Researcher: The target is an HTH arsR-type domain-containing protein, with this sequence: MNDDAVFRALADASRRLLLDRLHQHNGQTLVQLCDGLDMTRQAVAKHLAQLEQANLISTQRQGREKRHFLNPVPINEIAERWIGKFERPRLTALSDLKQELERPEGDATR

The starting nanobody, numbered sequentially along its chain, is: QWQLVESGGGLVQAGGSLRLSCTASGRTVSDIMAGWYRQTAGNEREWVAFIILGTPILYADSVKGRFTISRDNAKNTVYLQMNSLKPEDTAVYYCARLGVPPSTGKGYDYWGQGTPVTVSS

Co-folded model of the target and the binder:
Amino acid sequence: MNDDAVFRALADASRRLLLDRLHQHNGQTLVQLCDGLDMTRQAVAKHLAQLEQANLISTQRQGREKRHFLNPVPINEIAERWIGKFERPRLTALSDLKQELERPEGDATR
Amino acid sequence: QWQLVESGGGLVQAGGSLRLSCTASGRTVSDIMAGWYRQTAGNEREWVAFIILGTPILYADSVKGRFTISRDNAKNTVYLQMNSLKPEDTAVYYCARLGVPPSTGKGYDYWGQGTPVTVSS
Repeated sequence: MNDDAVFRALADASRRLLLDRLHQHNGQTLVQLCDGLDMTRQAVAKHLAQLEQANLISTQRQGREKRHFLNPVPINEIAERWIGKFERPRLTALSDLKQELERPEGDATR
Repeated sequence: QWQLVESGGGLVQAGGSLRLSCTASGRTVSDIMAGWYRQTAGNEREWVAFIILGTPILYADSVKGRFTISRDNAKNTVYLQMNSLKPEDTAVYYCARLGVPPSTGKGYDYWGQGTPVTVSS
């Protein structure tokens, strides 16, 4: 998985705000997403296109309107790997000490 | 470089409450994920709670319903509210955050020094 595209898309505060709004109320149109924002419609549309390119949202046409939906999959995948860092270093540290003292068997499963 | 400062730990009786705070030291970084993990005396490390984009996503089964993670973006601070504390919650609690520095656009992990919590019976 290429995390760089996801991280680049998430680096902008406006794009994170738009994702939060979609999390709270999924299926919004561009006009609805612009409501209450200090941004032009063109700027919001550009951010939404960047989020779609990074696979962080999907779109669906309903009549003449385009509705935007949060896609949590790329974020969940990053989160799962990140959580694993906290568990794996502990297990590696114990395995490293054992190897130093006993002639290691290796930790091929990790 | 980036450091996280945890506070709010200490000694508390079982059934009590504590609120941990985690503030990024130095400059503001745009976090996309933040979480707490804890390490017990046996050097067992386990995650506790995660928050993504301001929304709580995951809690360990052992803390569901008792702990609440939250974020205050204006203060660049992540909180862990711990209620109904049990002796088995005794650990050093560490904050970890995953941010994206605008200059690189790449994910960068930040870890705290830890804040000890002791829950007496």

Modeller: All structures and effects on binding discussed here are computed, not measured.

Researcher: What does p.Gly54Ser do in the binder's CDR2 loop?

Modeller: Predicted binding is essentially unchanged. Glycine has no steady partner, while serine hydrogen bonds to the target's Asp20. That bond brings no evident gain, so the starting design remains the baseline.

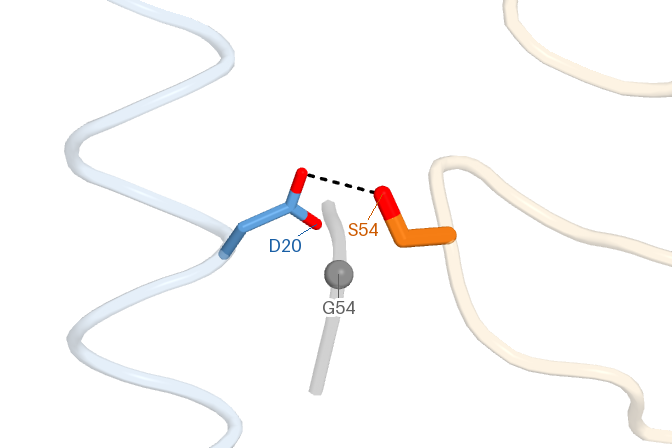
The p.Gly54Ser site beside target Asp20, with the old residue in gray, the new one in orange and the target in blue. Here and below, any dashes link polar atoms that lie close in one sampled model; some don't hold up in repeat predictions, and the text doesn't count them.

Researcher: What about p.Ala34Ser/p.Pro56Met/p.Gly107Ala, in CDR1, CDR2 and CDR3 respectively?

Modeller: This design ties with the baseline in silico and is not kept. Met56 gains packing against target His23, and Ala107 rests on target Phe7, which glycine only brushes. Ser34 loses alanine's faint contact with target Trp82. The effects may cancel, but this design alone cannot separate them.

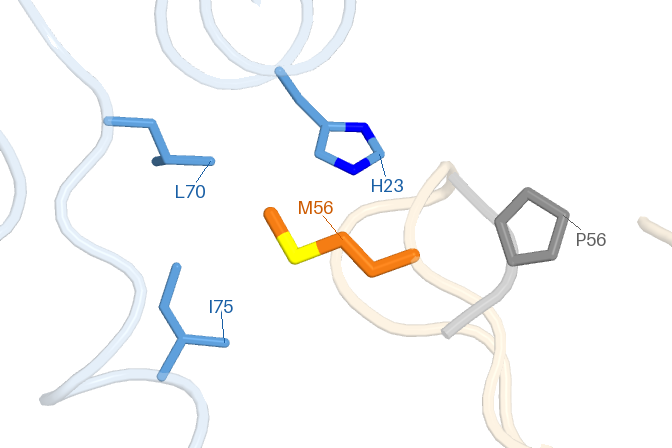
The p.Pro56Met mutation with target His23, Leu70 and Ile75.

Researcher: And p.Ala34Val, in CDR1?

Modeller: It is predicted to weaken binding greatly. Alanine just reaches target Trp82, whereas the valine design has no reliable binding pose. There may be too little room here for a branched side chain.

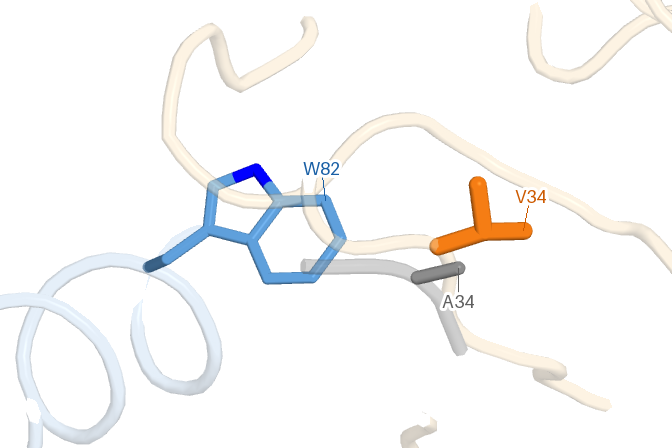
The p.Ala34Val mutation overlaid on the baseline pose near target Trp82.

Researcher: How does p.Ile57Thr/p.Pro101Ser/p.Lys106Glu fare, across CDR2 and CDR3?

Modeller: It underperforms badly in silico, and its placement on the target is uncertain. In the baseline, Ile57 and Pro101 have no steady target contacts, and Lys106 only grazes target Asp4 and Phe7, so contacts explain little. Glutamate might repel Asp4, or losing proline might loosen CDR3, but no mutation can be singled out.

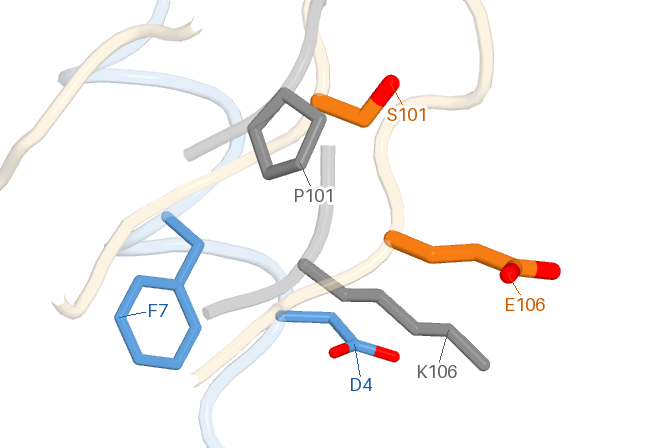
The p.Pro101Ser/p.Lys106Glu mutations with target Asp4 and Phe7.

Researcher: What happens with p.Leu98Ser in CDR3?

Modeller: That is expected to be a much weaker binder. Leu98 lies against target Phe7 and Trp82, bridging aromatic rings from separate helices. The serine design yields no trustworthy pose, plausibly because a small polar side chain cannot cover that hydrophobic surface.

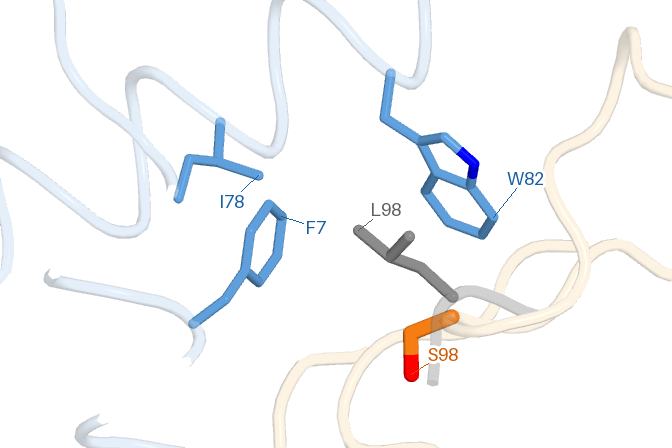
The p.Leu98Ser mutation overlaid on the baseline pose with target Phe7, Ile78 and Trp82.

Researcher: And p.Val100Phe, further along that loop?

Modeller: Predicted binding weakens sharply. Valine fits against target Phe7 and Ala11, but with phenylalanine the complex is poorly defined. Both side chains are hydrophobic, so the likely problem is the size and shape of the ring so near the helix.

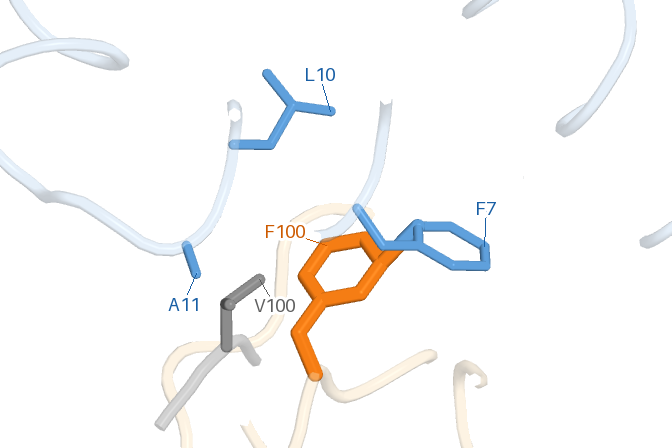
The p.Val100Phe mutation beside target Phe7, Leu10 and Ala11.

Researcher: What comes of p.Arg97Val/p.Leu98Ile/p.Val100His, all in CDR3?

Modeller: It underperforms by a wide margin in silico, with no dependable pose. Arg97 has only marginal contact with target Trp82, but Leu98 and Val100 both help cover target Phe7. Isoleucine branches closer to the backbone than leucine, and histidine is larger and more polar than valine. Either could disturb that fit, though their effects are not separated here.

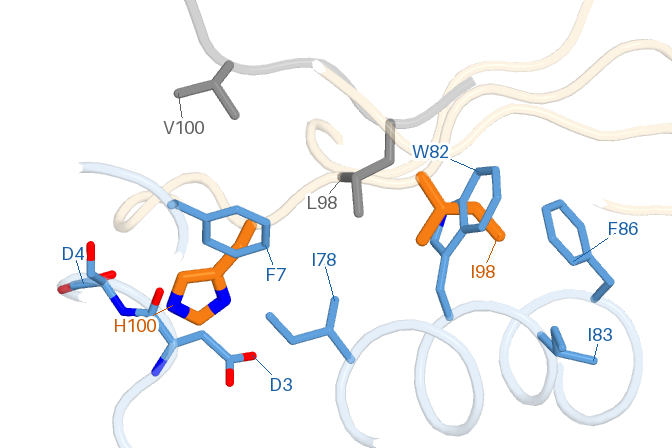
The p.Leu98Ile/p.Val100His mutations overlaid on the baseline pose, with target residues including Phe7, Ile78 and Trp82.

Researcher: How about p.Ser30Trp/p.Leu98Tyr/p.Lys106Phe, which puts aromatics into CDR1 and CDR3?

Modeller: It is expected to be a far weaker binder. The mutations remove the serine that hydrogen bonds to target Arg16, enlarge the residue against target Phe7 and Trp82, and remove a positive charge near target Asp4. Crowding is plausible, but the resulting pose is too uncertain to show where.

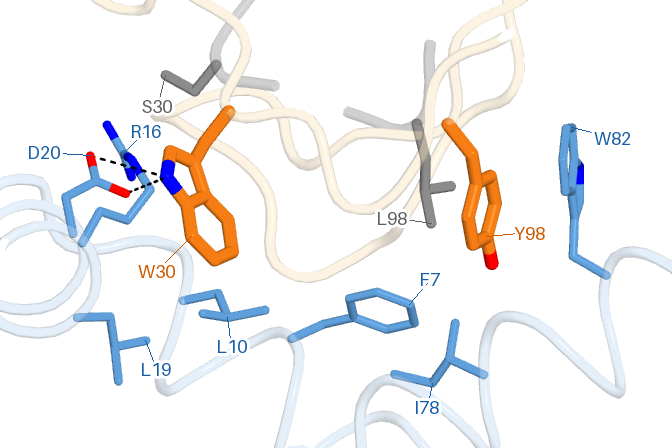
The p.Ser30Trp/p.Leu98Tyr mutations with target residues including Phe7, Arg16 and Trp82.

Researcher: What does p.Gly107Phe do in CDR3?

Modeller: It is predicted to weaken binding severely. Glycine sits just within reach of target Phe7, and the phenylalanine design cannot be placed with confidence. The gap is probably too small for another ring.

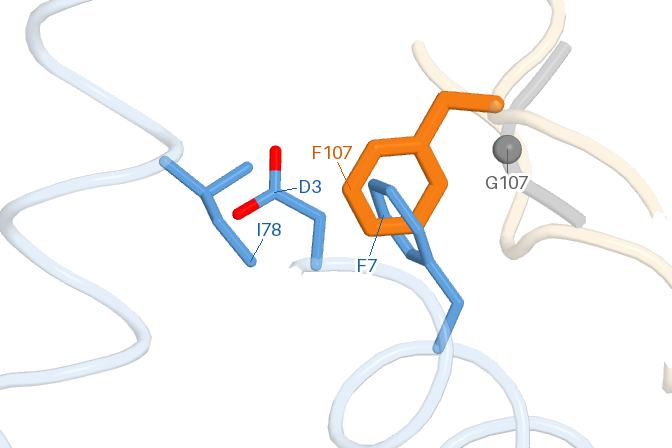
The p.Gly107Phe mutation overlaid on the baseline pose with target Asp3, Phe7 and Ile78.

Researcher: And p.Arg97Val by itself?

Modeller: Predicted binding stays about level, and the baseline stands. Arginine and valine alike only skim target Trp82. This suggests that the loss with p.Arg97Val/p.Leu98Ile/p.Val100His involves position 98, position 100 or both.

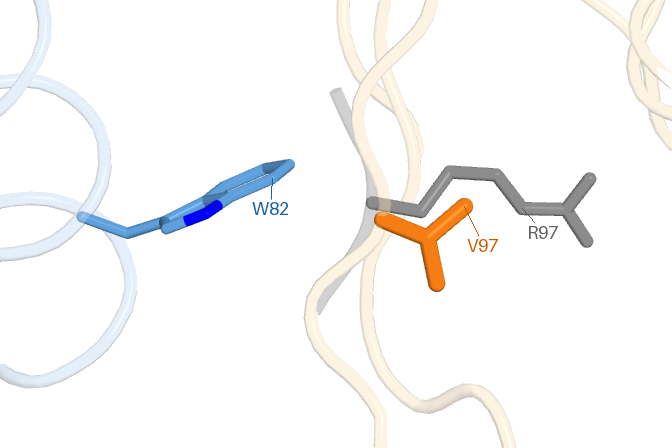
The p.Arg97Val mutation near target Trp82.

Researcher: Back at binder position 107, what about p.Gly107Asp?

Modeller: It underperforms heavily in silico. Glycine's light contact with target Phe7 gives way to a complex with no convincing arrangement. A carboxylate is costly to bury beside a hydrophobic ring without a polar partner, which may account for the loss.

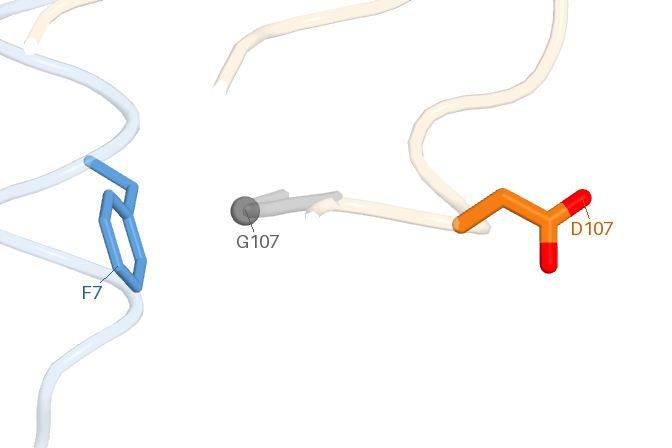
The p.Gly107Asp mutation overlaid on the baseline pose beside target Phe7.

Researcher: How does p.Asp109Phe compare, near the end of CDR3?

Modeller: It is expected to be a weaker binder. Asp109 hydrogen bonds to target Trp82 and forms a salt bridge with target Lys85. Phenylalanine instead leans on target Trp82 and Phe86, while binder Phe50 gains contact with target Ala79. The added packing apparently does not repay the lost polar interactions.

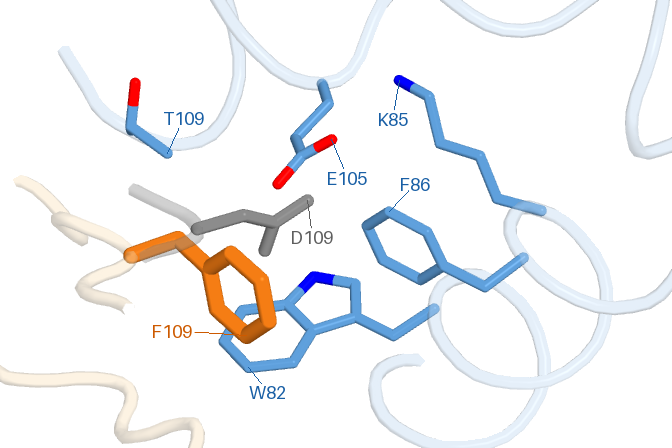
The p.Asp109Phe mutation with target residues including Trp82, Lys85 and Phe86.

Researcher: What about p.Met33Trp in CDR1?

Modeller: Modelled binding is far weaker. Methionine nestles against target Ile78, Ala79 and Trp82, while the tryptophan design has no credible pose. A flexible chain can presumably follow this helical surface where a broad, rigid ring system cannot.

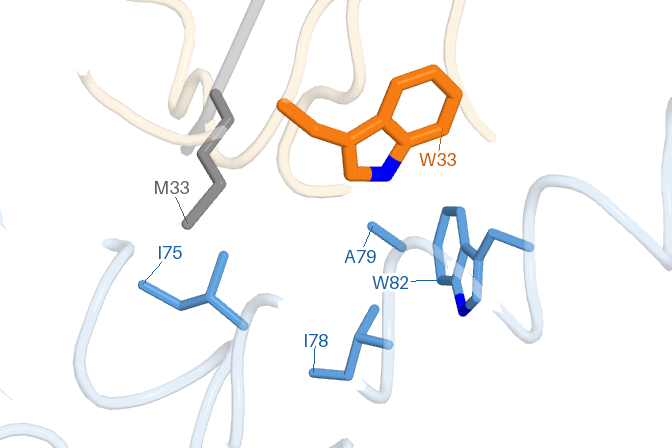
The p.Met33Trp mutation with target Ile75, Ile78, Ala79 and Trp82.

Researcher: And p.Gly107Ala by itself?

Modeller: It outperforms the starting design in silico and becomes the baseline. Alanine's methyl group turns a glancing contact with target Phe7 into real packing. Given the phenylalanine and aspartate results, the site seems to have room for only a small, nonpolar addition.

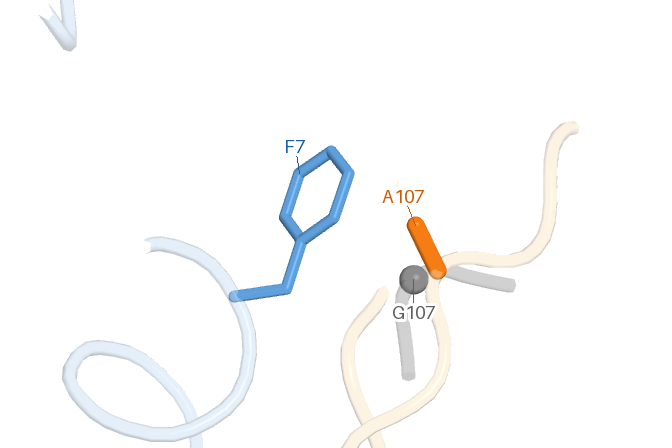
The p.Gly107Ala mutation beside target Phe7.

Researcher: What does p.Pro56Met do on that background?

Modeller: It is predicted to strengthen binding and joins the baseline. Proline has no steady contact, whereas methionine reaches target His23, Leu70 and Ile75, a largely nonpolar patch suited to a long, flexible chain. Binder Thr55 also gains hydrogen bonding and packing with target Asp20, although binder Trp111 loses its packing against target Phe86. The earlier tied design differs from this one only by p.Ala34Ser, which suggests that Ser34 offsets the gains.

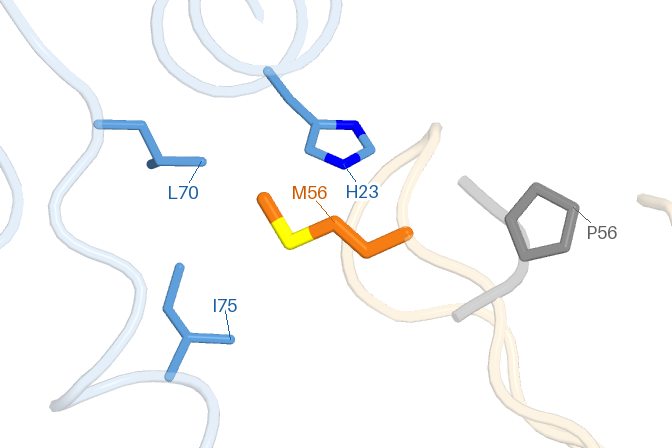
The p.Pro56Met mutation with target His23, Leu70 and Ile75, with the previous binder overlaid on the new pose.

Researcher: How about p.Lys106Arg in CDR3?

Modeller: Expected binding is much the same, so lysine stays. Neither positively charged side chain holds a steady target contact. Elsewhere, binder Trp47 gains a backbone hydrogen bond with target Glu87, while binder Phe50 loses packing with target Phe86 and binder Asp109 loses its hydrogen bond to target Trp82.

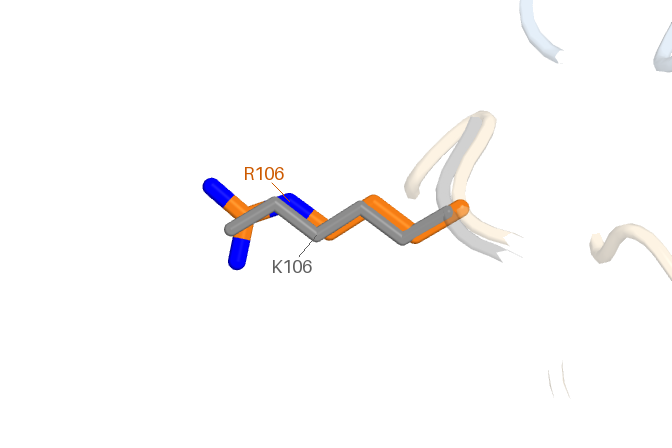
The p.Lys106Arg mutation, with no target residue close enough to draw.

Researcher: What happens with p.Ser30Ala/p.Gly54Ser/p.Leu58Arg, across CDR1 and CDR2?

Modeller: This is expected to be a stronger binder, and it becomes the baseline. Ser30 by now only grazes target Ala11 and Arg16, and alanine settles against Ala11. Ser54 keeps the backbone hydrogen bond that glycine now makes to target Asp20. Arg58 trades leucine's faint contact with target Ile83 for a hydrogen bond to target Asn76, a suitable partner for its long polar side chain.

Packing also shifts elsewhere. Binder Ile52 gains it with target Ile75, and binder Trp111 with target Phe86, while binder Ile32, Phe50 and Val100 lose it with target Phe7, Phe86 and Ala11 respectively. No single mutation can take the credit, although p.Gly54Ser alone is neutral in the starting design.

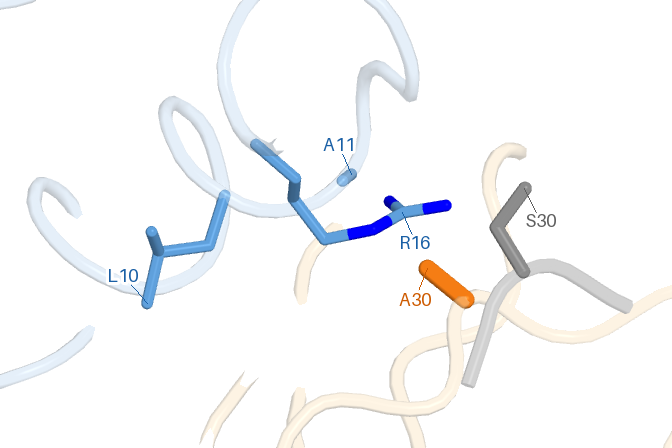
The p.Ser30Ala mutation with target Leu10, Ala11 and Arg16.

Researcher: And p.Phe50Ser in CDR2?

Modeller: It performs about equally in silico, so the baseline keeps phenylalanine. Phe50 contacts target Trp82 and Ile83, while serine retains only Ile83, and binder Ile52 loses its packing with target Ile75. The contacts do not explain why these losses cost so little.

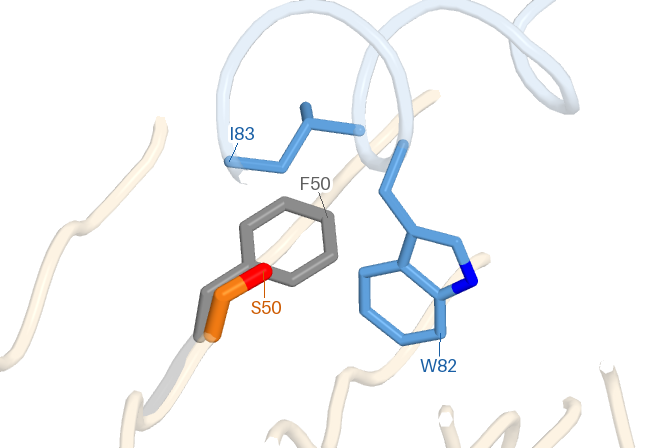
The p.Phe50Ser mutation beside target Trp82 and Ile83.

Researcher: Which design is best overall?

Modeller: The one carrying p.Ser30Ala/p.Gly54Ser/p.Pro56Met/p.Leu58Arg/p.Gly107Ala far outperforms the start in silico, and its interface is predicted with confidence. Its sequence is: QWQLVESGGGLVQAGGSLRLSCTASGRTVADIMAGWYRQTAGNEREWVAFIILSTMIRYADSVKGRFTISRDNAKNTVYLQMNSLKPEDTAVYYCARLGVPPSTGKAYDYWGQGTPVTVSS

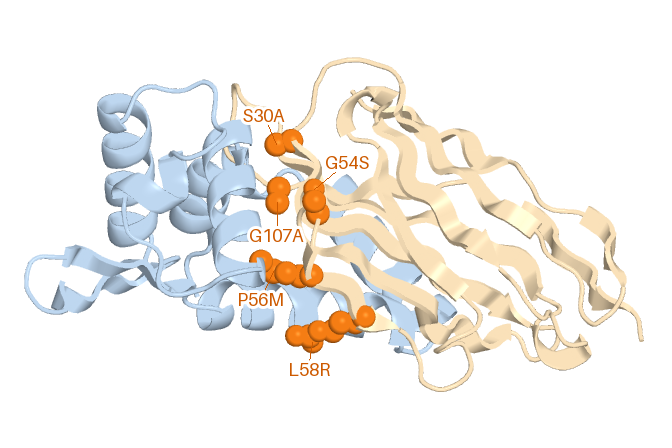
The whole final complex, with the target in pale blue, the binder in pale orange and the side chains that differ from the start as orange spheres.

Researcher: What does this target want from a binder?

Modeller: The predictions favor closely fitted hydrophobic side chains over the target's helices, especially around Phe7 and Trp82. On the binder, that means flexible Met33, aliphatic Leu98 and Val100, and small alanines at 34 and 107. The framework contributes too, with Tyr37 and Trp111 against target Phe86, and Trp47 against target Ile83 and Glu87.

Around that core, they favor Asp109 paired with target Lys85 and Trp82, and Met56 reaching target His23, Leu70 and Ile75. Binder Ser54, Thr55 and Arg58 supply hydrogen bonding around target Asp20, His23 and Asn76, though Ala30, Ser54 and Arg58 show a benefit only as a group. Binder positions 50, 97 and 106 tolerate serine, valine and arginine respectively, without gain.

The predictions argue against bulky aromatics at binder positions 33, 100 and 107, valine at 34, a small polar residue at 98, a negative charge at 107, and exchanging Asp109's polar interactions for hydrophobic packing.